The starting design is a 66-residue, four-helix minibinder modelled against bacterial gluconokinase.

Target sequence: MKKPRVVIVMGVSGSGKSTIGELLAERNGGVFHDADDFHPPANIAKMASGHPLDDEDRAPWLARLREEVVDATPAGKFTVLACSALKKTYREILGTRTGDVALVYLHGTAETLTERLSNRIGHFMKPGMLESQLATLEEPAADEGLNVSIEGTVDEILSSIESALGLHFPSQPTNSPT

Starting binder sequence: QIDFGAYFEDQDDELIDALFKAVRAGKPEELEELVRERAKRRGRSKESEELFVKLMLFLFEYLMKQ

Binder helix 1 lies among target Met47, Pro52, Arg58, Met129 and Gln133, and helix 2 runs past target Arg120, Ile121 and Phe124. Helix 3 and nearby loops face an acidic patch formed by target Asp34, Asp36 and Asp37, while helix 4 rests along the target from Pro41 to Gly50. All structures and outcomes described here come from computation, not from experiment.

Trial 1 introduces D12S in the loop after helix 1. Binder Asp12 hydrogen-bonds to target Ser18 and sits close to target Asp34 and Asp36. The predicted verdict on binding is a large improvement, and the variant becomes the incumbent, the best design so far and the base for the next mutation. Ser12 keeps only a backbone hydrogen bond to target Asp36. Removing a negative charge from the acidic patch probably outweighs the lost contacts.

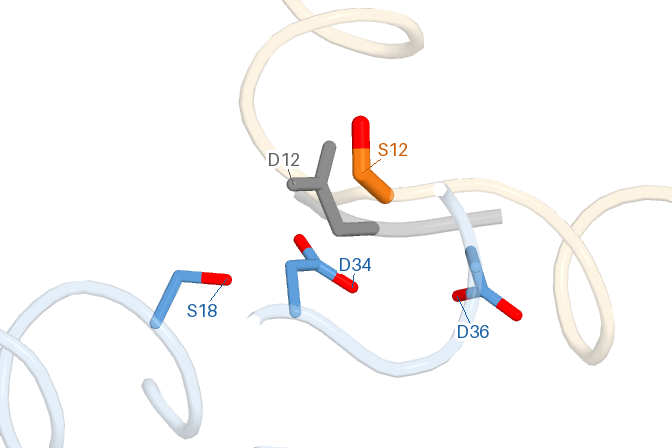
D12S beside target Ser18, Asp34 and Asp36, with the old side chain in gray, the new one in orange and target residues in blue. In every panel, a dashed line is a polar contact in that particular model; only those that persist from model to model count as bonds in the text.

Trial 2 makes S12K, replacing the serine whose backbone bonds to target Asp36. The mutation is predicted to make the design bind far worse, so Ser12 stays. Lys12 forms a salt bridge with target Glu22, but the backbone bond disappears and helix 1 loses contacts. Since both aspartate and lysine trail serine, this position seems to suit a small, neutral residue.

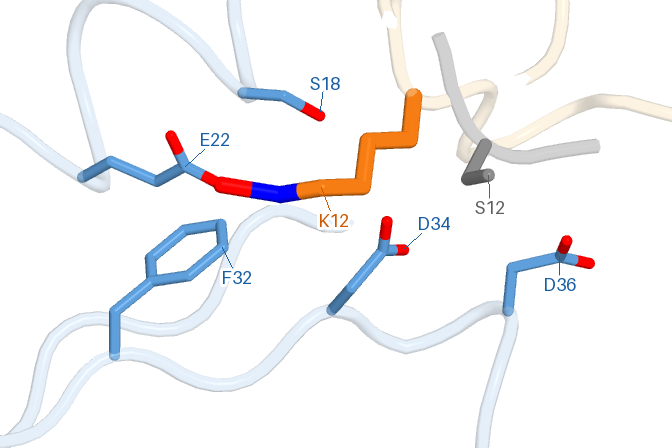
S12K with target Ser18, Glu22, Phe32, Asp34 and Asp36.

Trial 3 tests A6D in helix 1, where binder Ala6 rests on target Pro52 and bonds through its backbone to target Ser132. In the presence of A6D, modelled binding appears greatly diminished, and the mutation is dropped. Asp6 still touches both partners, so the contacts do not explain the loss. One possibility is the cost of stripping water from a carboxylate in a snug site.

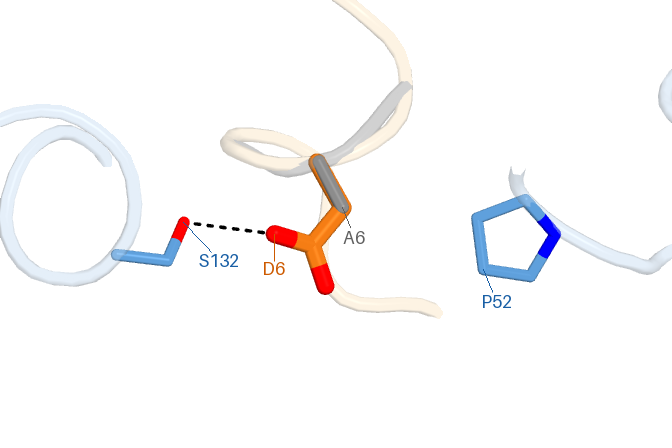
A6D with target Pro52 and Ser132.

Trial 4 combines D10N, V23A and R24E. Binder Asp10, in helix 1, pairs with target Arg58 and lies against target His39, Met47 and Leu53. In helix 2, Val23 touches target Phe124 and Arg24 bonds to the backbone of target Arg120. Predicted binding is down against the incumbent, which stands. Asn10 keeps the packing but loses the salt bridge, Ala23 still meets target Phe124, and Glu24 only grazes that ring. The missing salt bridge is a plausible cause, although the three effects cannot be separated.

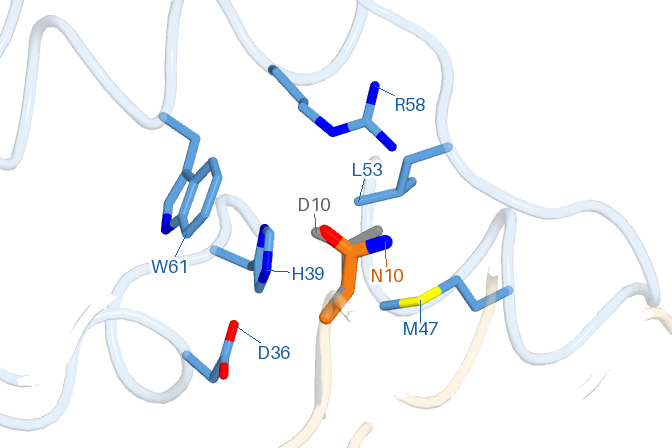
D10N with target Asp36, His39, Met47, Leu53 and Arg58.

Trial 5 places R42V in helix 3, where binder Arg42 forms salt bridges with target Glu22 and Asp37 and leans on target Phe32. With R42V in place, computed binding stays about level, and the incumbent keeps its arginine. Val42 retains only packing against target Asp37. The salt bridges apparently contribute little on balance, as is common for ion pairs that compete with water.

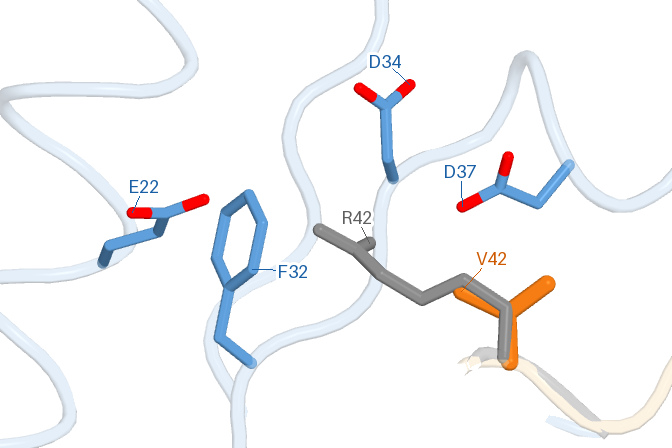
R42V with target Glu22, Phe32, Asp34 and Asp37.

Trial 6 brings together D10I, I16R and V23I. Binder Asp10 pairs with target Arg58, Ile16 in helix 2 brushes target Ser13, Arg120 and Ile121, and binder Val23 meets target Phe124. The computed verdict is much weaker binding, and none is kept. The pose shifts and helix 1 loses backbone hydrogen bonds. Ile10 scarcely reaches target Asp36, Arg16 sits near the positive target residues Lys17 and Arg120, and Ile23 stays on target Phe124. Both the lost ion pair and the new repulsion may contribute.

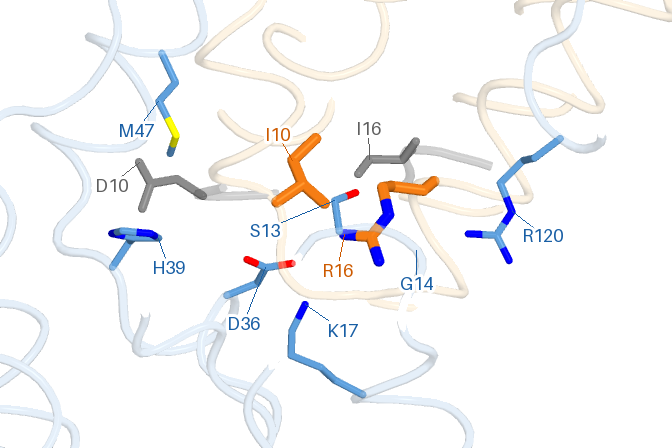
D10I and I16R with target Ser13, Lys17, Asp36, His39 and Arg120.

Trial 7 makes D13F in helix 2, where binder Asp13 holds target Arg120 through a salt bridge and a backbone hydrogen bond. This mutation is expected to make the design bind far worse and is set aside. Phe13 lies against target Leu117 and Arg120, but the polar links are gone. Nonpolar bulk seems a poor substitute for a small acid beside this positive part of the target.

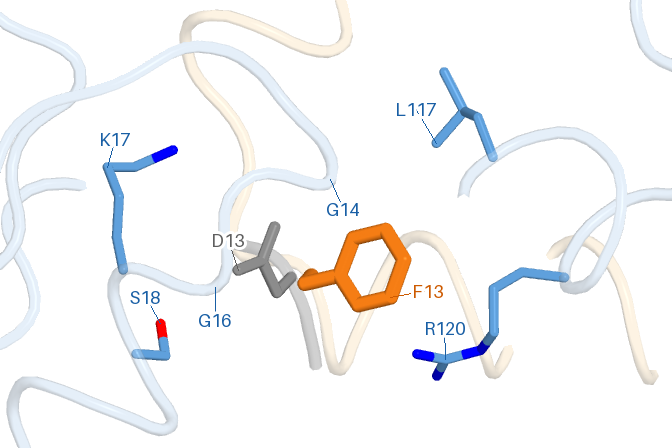
D13F with target Lys17, Ser18, Leu117 and Arg120.

Trial 8 combines F20W, E47I and L55V. Binder Phe20, in helix 2, contacts target Ile121 and Phe124. In helix 4, Glu47 rests on target Pro41, and Leu55 covers target Ile44, Met47 and Ala48. In their presence, predicted binding appears sharply diminished, and the incumbent is unchanged. The variant cannot be placed reliably on the target, so there are no contacts to interpret and no single mutation to blame.

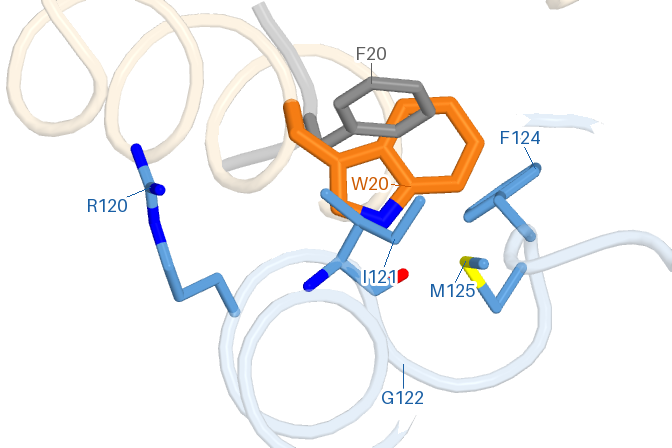
F20W laid onto the incumbent's pose, with target Arg120, Ile121, Phe124 and Met125.

Trial 9 tests L55R, changing the binder leucine that covers target Ile44, Met47 and Ala48. Modelled binding is roughly flat against the incumbent, so Leu55 remains. Arg55 preserves that packing and adds a salt bridge to target Asp36, while binder Ala6 and Tyr7 lose hydrogen bonds. Arginine's long aliphatic stem probably stands in for leucine, with the gains and losses cancelling.

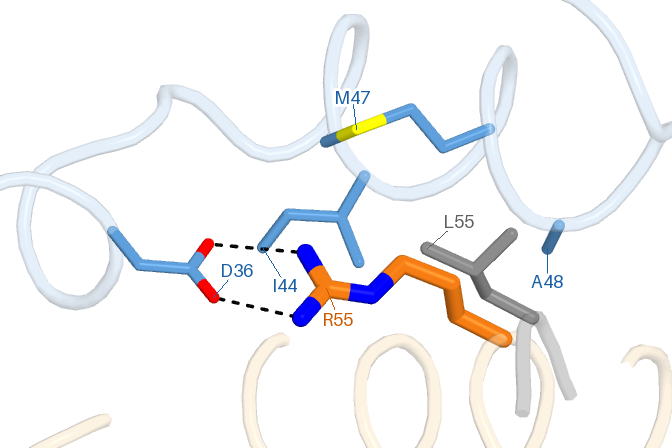
L55R with target Asp36, Ile44, Met47 and Ala48.

Trial 10 makes D10F alone, at the binder aspartate that pairs with target Arg58 amid target His39, Met47 and Leu53. With D10F in place, predicted binding falls steeply, and Asp10 is retained. Phe10 makes only glancing contact with target Asp36, and binder Ala6 and Tyr7 lose contacts too. Together with the asparagine and isoleucine variants, this suggests a site that needs both compact size and negative charge.

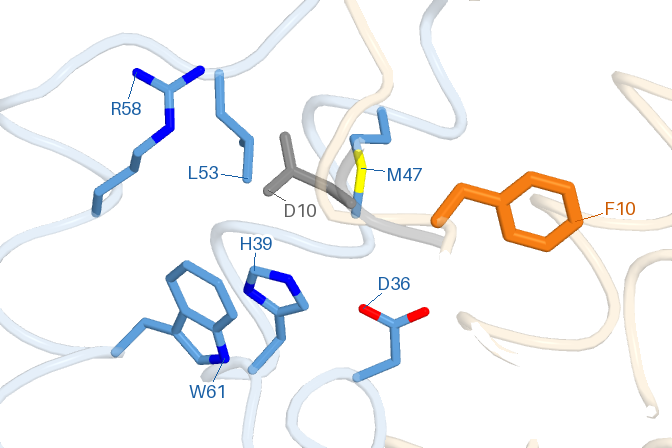
D10F with target Asp36, His39, Met47, Leu53 and Arg58.

Trial 11 introduces R44L in the loop between helices 3 and 4. In the incumbent, binder Arg44 lies against target Asp37 and Phe38, near the like charge of target Arg64, and its original salt bridge to target Asp36 has been absent since D12S. The modelled verdict is improved binding, and this variant becomes the incumbent. Leu44 still rests on target Asp37. The gain probably comes from shedding a repelled charge while keeping some packing.

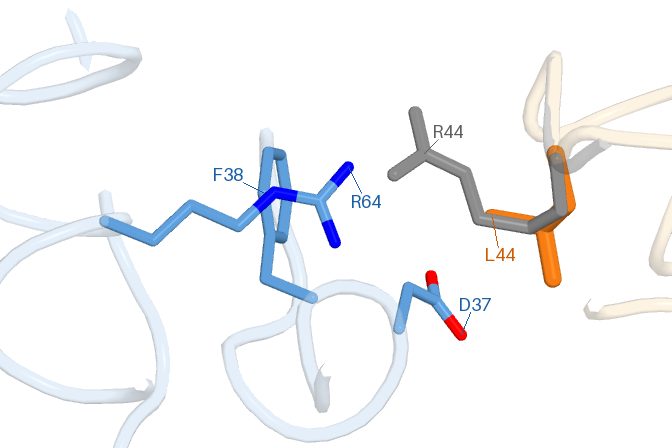
R44L with target Asp37, Phe38 and Arg64.

Trial 12 combines R38N, F52K and Y62E. Binder Arg38, in helix 3, forms salt bridges with target Asp34 and Asp37. In helix 4, Phe52 touches target Ile44, and Tyr62 has no lasting target contact. The set is predicted to make the design bind better, and all three pass into the incumbent. Lys52 keeps the contact with target Ile44 and adds a hydrogen bond to the backbone of target Asp36. Asn38 has no stable partner, Glu62 grazes target Lys126, and binder Asp13 trades its salt bridge for bonds to the target backbone around Ser18. Lys52 offers a plausible explanation, but its share is not isolated.

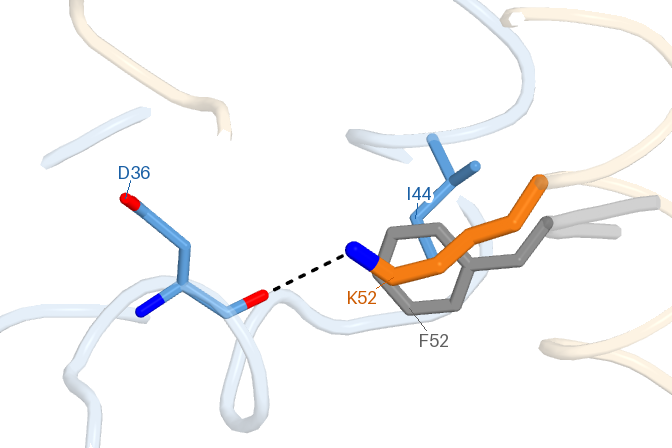
F52K with target Asp36 and Ile44.

Trial 13 makes G5F, R24L and Q66W. Binder Gly5, in helix 1, bonds through its backbone to target Met129 and Gln133. Binder Arg24 now rests on target Ile121, and the terminal Gln66 just reaches target Lys126. In the presence of these mutations, computed binding appears diminished, and none is carried forward. Phe5 gains broad packing, including on target Leu117 and Leu130, but loses the backbone bond to target Met129. Leu24 and Trp66 both meet target Phe124. Because binder Phe4, Ala6 and Tyr7 also lose contacts, bulk at position 5 may be unseating helix 1, though the other mutations could contribute.

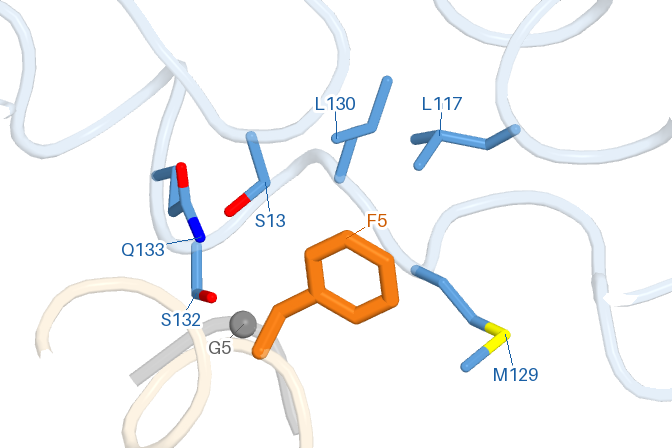
G5F with target Ser13, Leu117, Met129, Leu130 and Gln133.

Trial 14 combines F4I, I16V and K52Q. Binder Phe4 lies on target Lys126 and Met129, binder Ile16 brushes target Ser13 and Arg120, and binder Lys52 engages target Asp36 and Ile44. Predicted binding is far down against the incumbent, which stays. Ile4 and Val16 make no lasting contact, Gln52 only skims target Ile44, and binder Gly5 and Glu9 lose backbone bonds. The shorter side chains probably fail to reach their partners, but their individual costs are unknown.

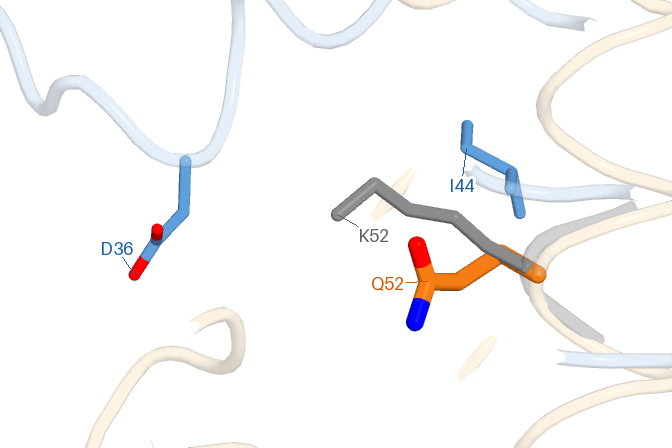
K52Q with target Asp36 and Ile44.

Trial 15 tests K54V in helix 4, where binder Lys54 leans on target Ala48. With K54V in place, expected binding falls sharply, and the lysine is kept. No dependable model of the complex emerges, so contacts offer no explanation. Valine removes both a charge and a flexible, helix-friendly side chain, and either might matter.

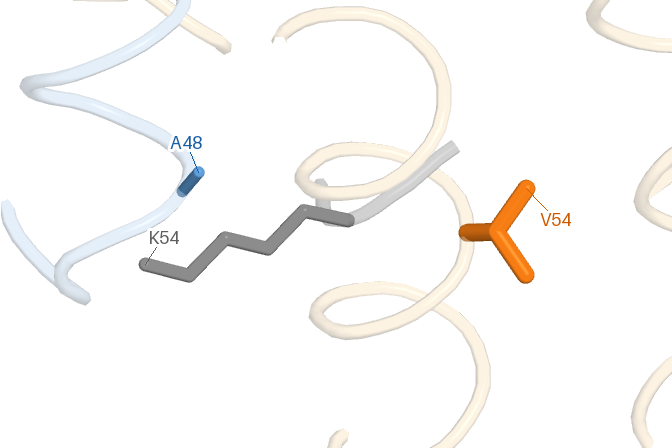
K54V laid onto the incumbent's pose, with target Ala48.

Trial 16 makes K54Y at the same contact with target Ala48. The predicted verdict is much worse binding, and the incumbent holds. The binder's placement is again uncertain. With both a small branched residue and a large aromatic one faring poorly, lysine's charge or flexibility may matter more than its modest contact suggests.

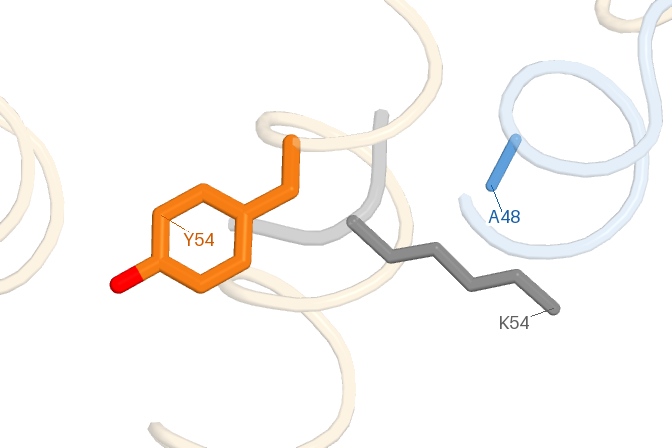
K54Y laid onto the incumbent's pose, with target Ala48.

Trial 17 introduces L55I, where binder Leu55 now touches target Met47 and Ala48. The mutation is computed to make the design bind worse and is not adopted. Ile55 keeps both contacts and adds target Ile44, but binder Tyr7, Glu9 and Leu51 lose contacts. Branching next to the backbone may disturb how helix 4 sits. That would fit the earlier tolerance of arginine and the poor showing of the set containing L55V.

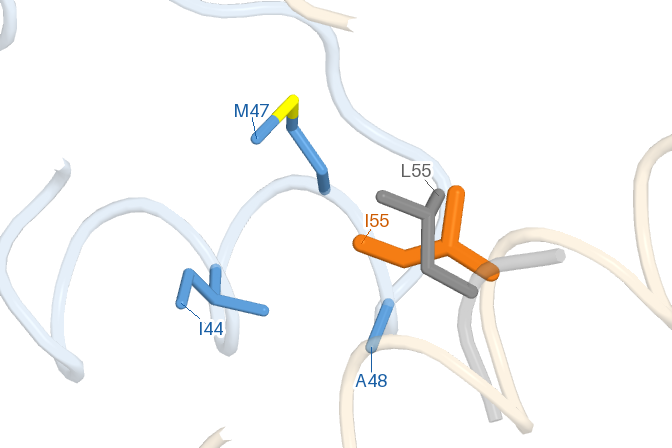
L55I with target Ile44, Met47 and Ala48.

Trial 18 makes E47M in helix 4, where binder Glu47 rests on target Pro41. In the presence of E47M, predicted binding appears greatly diminished, and Glu47 stays. The variant has no trustworthy bound arrangement from which to read a cause. The set containing E47I behaves similarly, hinting that this position prefers a polar or acidic residue.

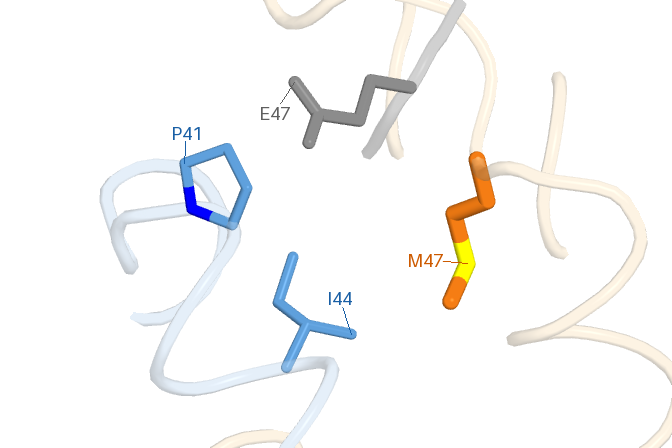
E47M laid onto the incumbent's pose, with target Pro41 and Ile44.

The highest-ranked variant is the incumbent from trial 12, carrying D12S, R38N, R44L, F52K and Y62E. It is predicted to bind far better than the starting design, and its interface is modelled with confidence.

Final binder sequence: QIDFGAYFEDQSDELIDALFKAVRAGKPEELEELVRENAKRRGLSKESEELKVKLMLFLFEELMKQ

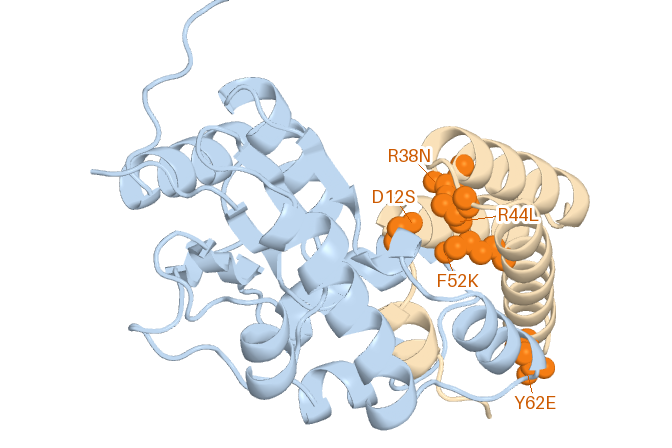
The whole final complex, with the target in pale blue, the binder in pale orange and the side chains that differ from the start as orange spheres.

Against this target, the predictions favor a closely seated helix 1. Small residues at binder positions 5 and 6 appear to allow backbone bonds to target Met129, Ser132 and Gln133. Aromatic residues at positions 4, 7 and 8 supply packing, and binder Glu9 and Asp10 pair with target Arg58. In helix 2, the favored design has a small acid at position 13, Asp17 paired with target Arg120, and nonpolar residues at 20 and 23 against target Ile121 and Phe124. In helix 4, leucines at 51 and 55 cover the target from Pro41 to Ala48, accompanied by binder Glu47 and Lys54.

Near the target's acidic patch, the clearest predicted preference is for a small, neutral residue at binder position 12, followed by leucine over arginine at 44. Lys52 is favored as part of a set with Asn38 and Glu62, while the salt bridges from binder positions 38 and 42 appear dispensable. The predictions disfavor charge at 12, an acid at 6, nonpolar replacements at 10, 13 or 47, valine or tyrosine at 54, and branching next to the backbone at 55. Added packing or a new salt bridge is not expected to strengthen binding when it costs helix 1 its hold on the target.